The starting design is an 82-residue minibinder that rests its first helix, and a later stretch running from helix 4 through a loop into helix 5, against the ribonuclease toxin immunity protein CdiI from Bacillaceae. All structures and effects on binding described here are computed, not measured.

Target sequence: MDFKKLNERSNDYIIDLYFEYIGKINFLTALEEFSHGSGFGILDAGCEFAQNFKNWEDGYFGDNGVQILFSPPLVEQDESFVINADDFFRGIERAITRFGFNHLQCEEHLKHIREKVK

Starting binder sequence: QKLTPAEFTELNLLYNEAAQASEDEQSAKEALVAEILASPDSPLAAKLADPDSPEMKEFLKELEDGQWVGPEGRREYLRERR

Co-folded model of the target and the binder:
């Protein structure tokens, strides 16, 4: 997967690319932050939850979902993608499998993430 | 010799691949260097000497320090980067 022509990619591609960038090493840290109701980023890629913004703040993208963000120099200009909660959650499940974690070890985080990501 | 932003991004993606196949950090670093050296024309090959080089340590430290949480954390990260 690469960071080119992102506006032509599916939501699942964007989500999977985000998790590929943060990587296996940071994945459990990301889940911990998600379970507390916050997005997580490393360097030029990250995500933010709708609940992280008040409606008057720069970056507000609506009341629901997750905004995945890429910034230079990873991409040529700032790019953002609003992802619904169900797609994002399925992306987490794909990443758990891809990185070789046991779903049972992540079950408590997943329960809390379901409560936090609308 | 510092990594360019594009080289840093390439290195992070390669490191994440290496880490998927590895049991620990040292094995991940060794696999990363092996992958880099398999592509001797890469600018990364010229800048990385081994898994314990100062350049590798700088990369891993910058990666760890580059974590950010929430909109305020992101704004601070973007403001402070070079």

Along helix 1, the binder's F8 meets target L43, its N12 and N16 hydrogen-bond to the backbone of target Y21, and its Y15 and A19 lie against target I25. In the loop, binder W68 pairs backbone to backbone with target G41, which lies in a strand. Binder P71, in helix 5, sits against target E48, N52 and F53, and binder R81 forms a salt bridge with target D44. Each trial mutates the best binder so far, called the template, and is compared with it.

Trial 1 tries P5->A and L13->T in helix 1 with G70->I in the loop; predicted binding drops sharply. In the template, P5 touches target P73, L13 touches target F3, and G70 grazes target G39 and E48. The mutant cannot be placed reliably on the target. A branched side chain may fit poorly where the loop has glycine, but no single mutation can be blamed.

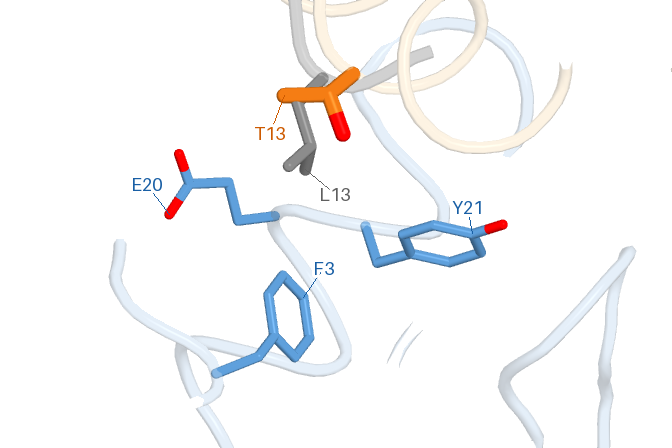
L13->T beside target F3, E20 and Y21, with the old side chain gray, the new one orange and the target's residues blue. The close-ups each come from a single predicted structure, whose polar contacts are dashed; only those that persist from model to model count as bonds in the text.

In trial 2, the N16->D form is predicted to perform far worse than the template. N16 hydrogen-bonds to the backbone of target E20 and Y21, whereas the aspartate variant has no dependable binding geometry. Aspartate is similar in size but lacks the amide's donor group, and probably sets a negative charge against backbone carbonyls.

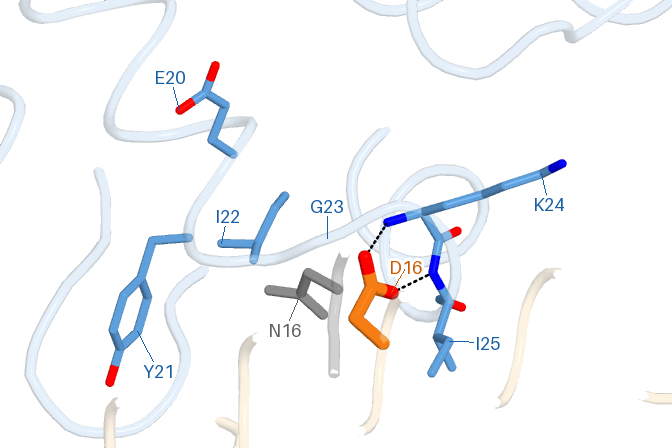
N16->D beside the target stretch from E20 to I25.

The binding prediction for trial 3, P5->D, N12->S and S22->A, is essentially no change. D5 only grazes target P73, and A22, in a loop, just reaches target K24. S12 gives up the hydrogen bond to target Y21, and N16 loses its bond to target E20, which suggests that neither bond is essential. The starting design remains the template.

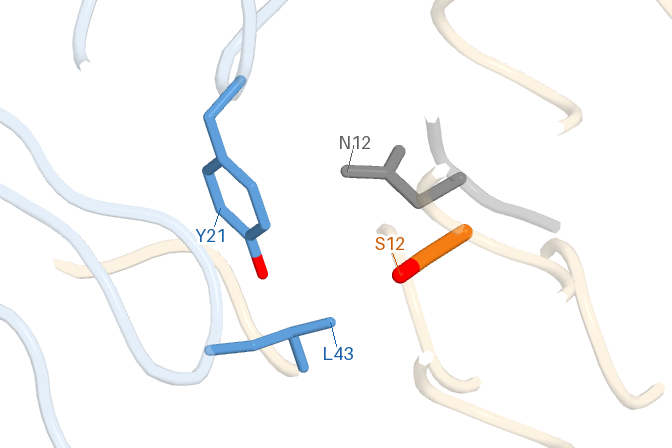
N12->S near target Y21 and L43.

Trial 4, N12->F, gives a binder predicted to be tighter than the template. In place of a hydrogen bond to the backbone of target Y21, the new ring nestles among target Y21, I22, I42 and L43. Covering this nonpolar patch is the likely source of the gain. Elsewhere, Q20 bonds to the backbone of target R98 and W68 reaches target A45, while P5 and T9 leave target P73 and L74 and N16 loses its bond to target E20. This variant becomes the template.

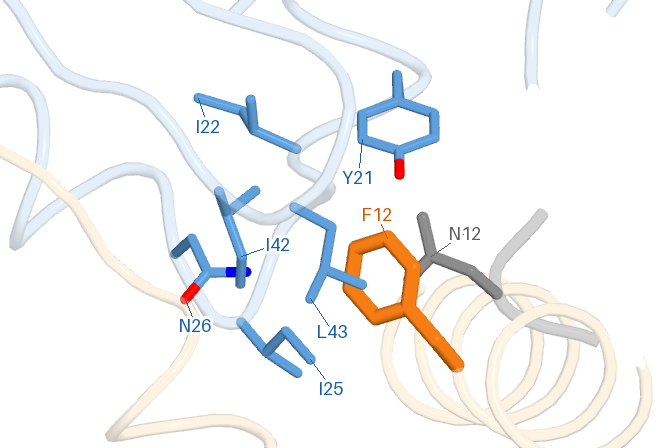
N12->F among target Y21, I22, I42 and L43.

Trial 5 tries F12->L, P71->Q and R74->S; modelled binding falls steeply. The mutations remove the ring from the nonpolar patch and alter helix 5, where P71 meets target E48, N52 and F53 and R74 meets target L69. No reliable complex emerges. Disturbing both regions at once may be too much, though their shares cannot be separated.

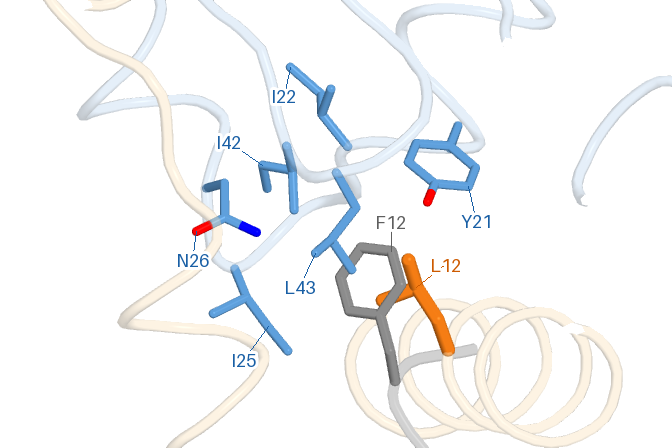
F12->L among target Y21, I22, I42 and L43.

In trial 6, the form with L63->Y and G66->K in helix 4 and Y77->R in helix 5 is predicted to perform worse than the template. Y63 hydrogen-bonds to target N26 and leans on target I42, which leucine only skims. K66 keeps the backbone bond to target L43, while R77 trades tyrosine's packing against that leucine for a bond to its backbone. Although V69 and R74 gain contacts, L13, Q20 and P71 lose theirs with target M1, R98 and E48, respectively. The additions apparently do not repay the losses.

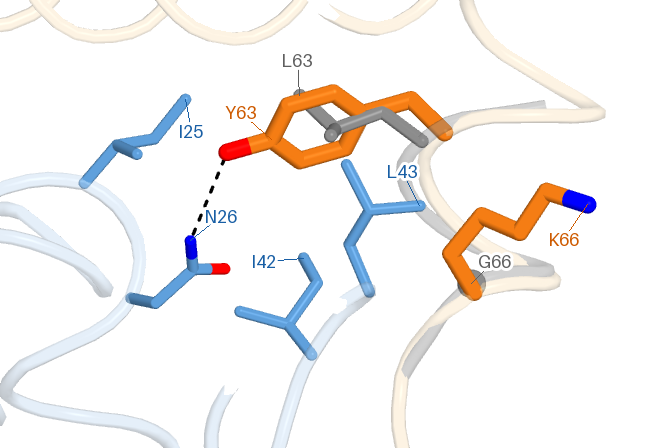
L63->Y and G66->K near target I25, N26, I42 and L43.

The computed result for trial 7, Q20->A, P71->R and R81->K, is a large loss of binding. A20 touches target K24 but gives up glutamine's contacts with target R98 and F99, and K81 preserves the salt bridge to target D44. R71 forms a salt bridge with target E57 while leaving target E48 and N52. Losing proline's compact fit is a plausible cause, although the trial does not isolate it.

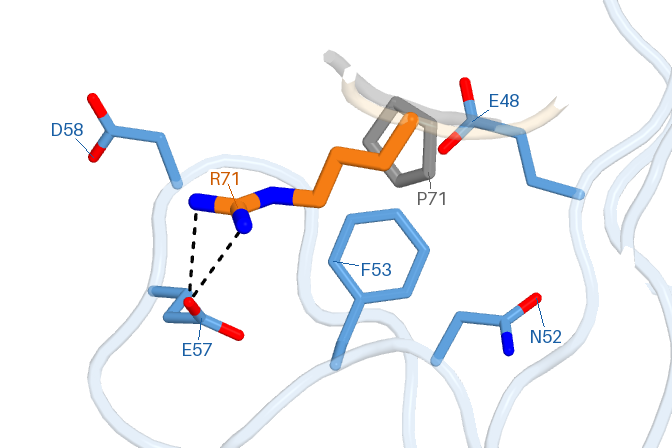
P71->R near target E48, N52, F53 and E57.

Trial 8 combines P5->N, F8->I and L13->I, all in helix 1, and the binder is expected to be tighter than the template. I8 stays against target L43, and I13 against target M1 and Y21. N5 and A6 now contact target P73, while T9 hydrogen-bonds to target D44 and touches target L74. Farther along, A19 parts from target I25 and Q20 from target R98. Together the mutations seem to seat the start of the helix better, and all three enter the template.

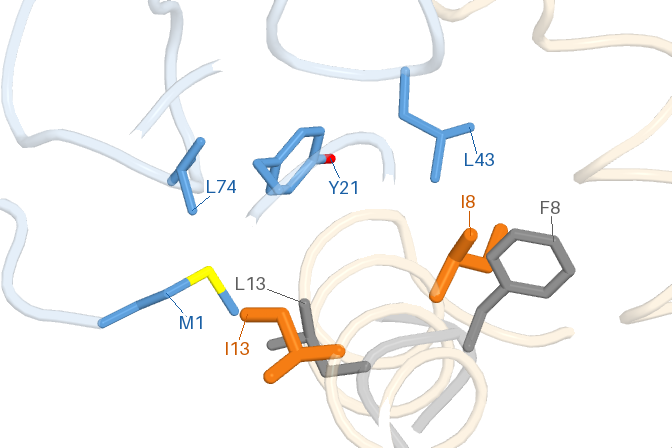
L13->I and F8->I with target M1, Y21, L43 and L74.

Trial 9 tries E23->D; predicted binding holds steady. This binder loop position makes no lasting contact with the target in either form, so shortening the acidic side chain presumably matters little. The template keeps E23.

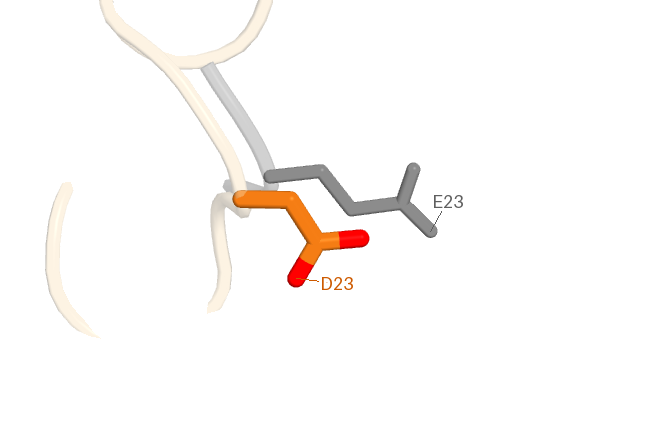
E23->D, with no target residue close enough to draw.

In trial 10, the L48->V form is modelled to perform on a par with the template. This loop residue also lies outside the interface as either leucine or valine, and the mutation is not carried forward.

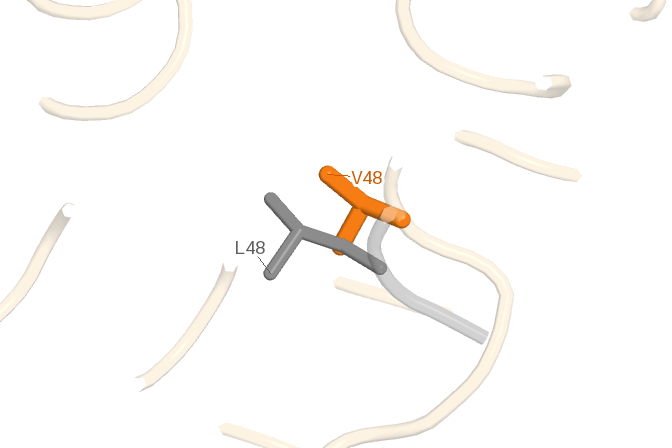
L48->V, with no target residue near enough to show.

The prediction for trial 11, N16->L, G66->S and P71->A, is a large loss of binding. L16 lies against target Y21 and I25, but its side chain cannot make asparagine's hydrogen bond. S66 retains the backbone bond to target L43. A71 keeps target F53 but no longer reaches target E48 or N52. F12 also leaves target I22, and R75 loses a salt bridge with target E57. Positions 16 and 71 are both suspects, given the earlier losses when they change.

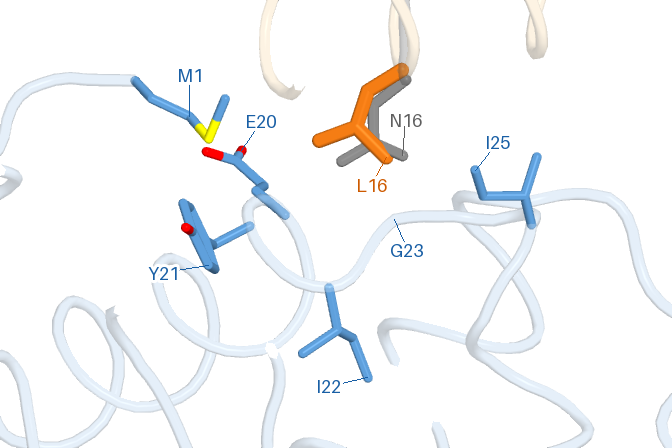
N16->L beside target E20, Y21, G23 and I25.

Trial 12, with E7->D, Q20->A and Q67->I, yields a binder predicted to be tighter than the template. Position 7 has no stable target contact in either form, and A20 touches target K24 as glutamine does. In the loop, I67 gives up a hydrogen bond to target N26 but stays against target F40 and I42. A nonpolar side chain may suit those strand residues better, though the gain belongs to the set, which becomes the template. The presence of Q20->A here suggests that it is not the main fault in trial 7.

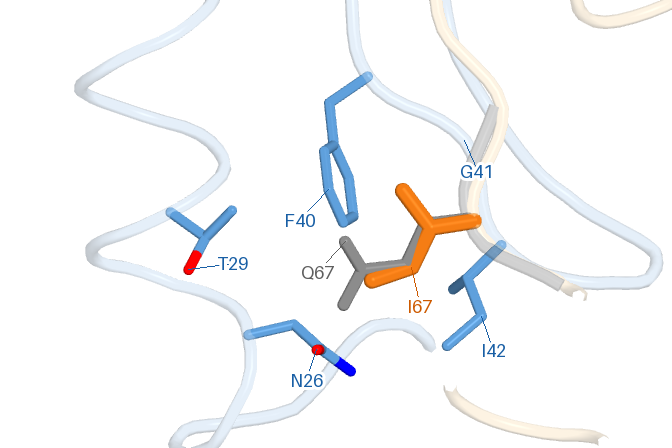
Q67->I near target N26, F40 and I42.

Trial 13 tries Y15->M, A19->M and E62->Y; computed binding drops sharply. Both methionines still touch target I25, and Y62 in helix 4 rests on target L43, which glutamate hardly reaches. However, N16 loses contact with target I25 and A20 with target K24. The methionines may unsettle this end of helix 1, but the contacts do not fully explain so large a loss.

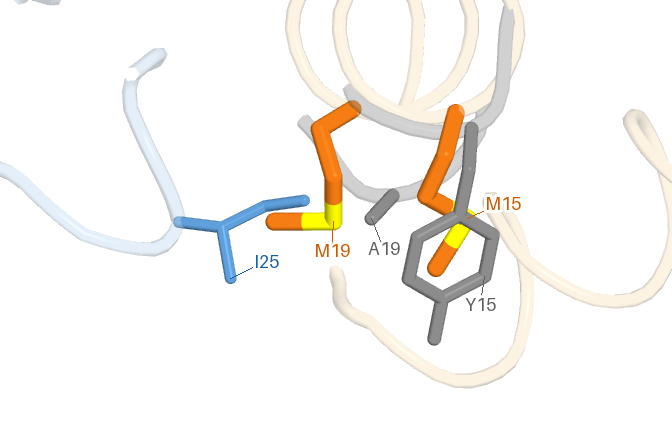
A19->M and Y15->M beside target I25.

In trial 14, the form carrying Y15->F, W68->V and P71->Y is predicted to perform worse than the template. F15 remains against target I25. V68 keeps the backbone pairing with target G41, but loses tryptophan's packing across target G41, I42, A45 and G46 and its bond to the backbone of target L43. Y71 leaves target N52 and forms hydrogen bonds with target E48 and G59, while R75 loses its salt bridge. The surface vacated by the indole is one likely cost.

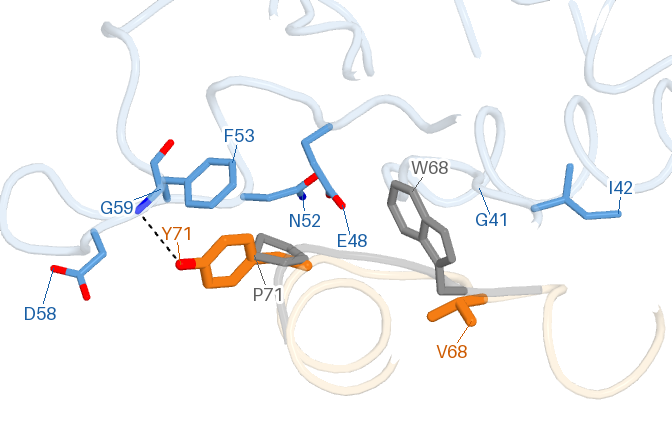
W68->V and P71->Y with target G41, I42, E48, F53 and G59.

The binding prediction for trial 15, Y15->R, is a loss. Tyrosine lies firmly against target I25, whereas arginine only brushes target I25 and N26. N16 and A20 also lose their packing on target I25 and K24, and new contacts from binder E17 and E23 do not compensate. As a lone mutation, this suggests that target I25 is better covered by a ring than by a flexible, charged side chain.

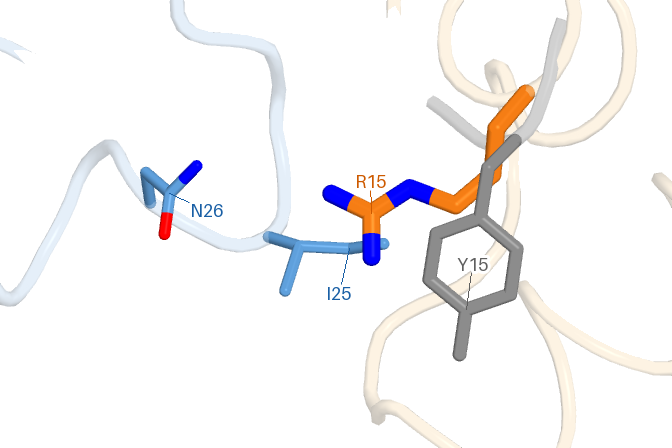
Y15->R beside target I25 and N26.

Trial 16 combines A6->G, I67->M and W68->R, and the binder is expected to be looser than the template. G6 scarcely reaches target P73, and M67 keeps target F40 but loses target I42. Like valine, R68 retains only the backbone pairing with target G41. Each mutation removes some nonpolar contact, so any of them may contribute.

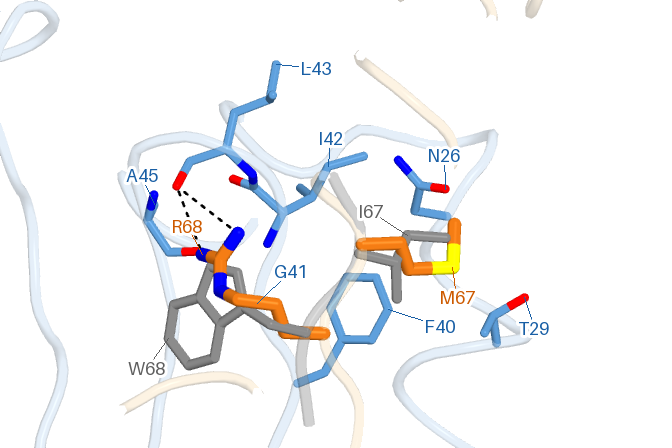
W68->R and I67->M near target F40, G41, I42, L43 and A45.

Trial 17 tries I8->R, T9->A and W68->Y; predicted binding drops. R8 still touches target L43, but brings a charge near that nonpolar side chain. A9 loses the hydrogen bond to target D44 and the contact with target L74. Y68 preserves much of tryptophan's role and bonds to the backbone of target A45, yet no longer packs against target A45 and G46. R75 also loses its salt bridge to target E57. The loss could arise in either helix 1 or the loop.

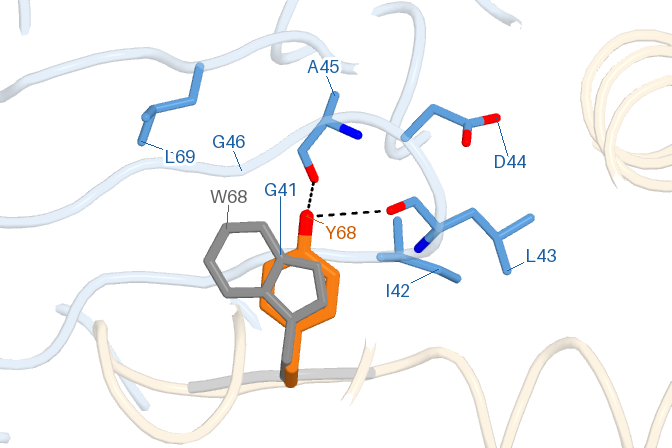
W68->Y beside the target stretch from G41 to G46 and target L69.

The best design overall is the template from trial 12, which is predicted to bind far better than the start and has a confidently modelled interface. It carries P5->N, E7->D, F8->I, N12->F, L13->I, Q20->A and Q67->I.

Final binder sequence: QKLTNADITELFILYNEAAAASEDEQSAKEALVAEILASPDSPLAAKLADPDSPEMKEFLKELEDGIWVGPEGRREYLRERR

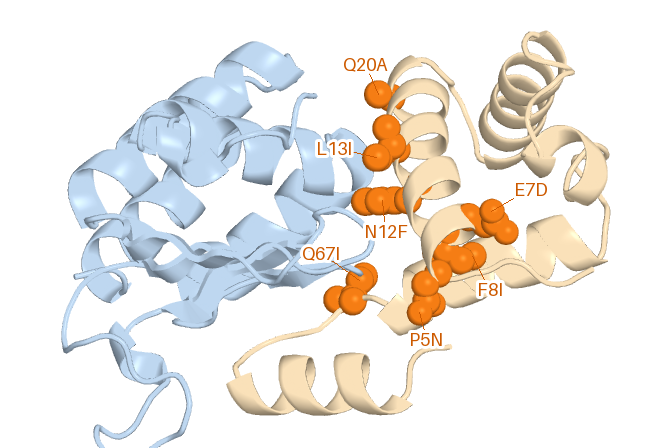
The whole final complex, with the target pale blue, the binder pale orange and the side chains that differ from the start as orange spheres.

The predictions favor a binder that covers the target's nonpolar surface around Y21, I22, I25, I42 and L43 while satisfying nearby backbone groups. Single mutations give the clearest guidance, all in binder helix 1: phenylalanine at 12 to fill the nonpolar patch, asparagine at 16 to bond to the backbone of target Y21, and tyrosine rather than arginine at 15 against target I25.

Combined mutations support, less directly, tryptophan at binder position 68 across the target strands, isoleucine at 67 against target F40 and I42, and proline at 71 against target E48, N52 and F53. They also favor binder N5, I8 and I13 as a set, with T9 kept to bond to target D44. Binder R75 and R81 pair with target E57 and D44, although their individual value is untested.

The predictions argue against aspartate at binder position 16 and arginine at 15, and every combination that replaces N16, W68 or P71 fares worse. They also caution against trading established packing for a new hydrogen bond or salt bridge, while conservative changes away from the interface make no apparent difference.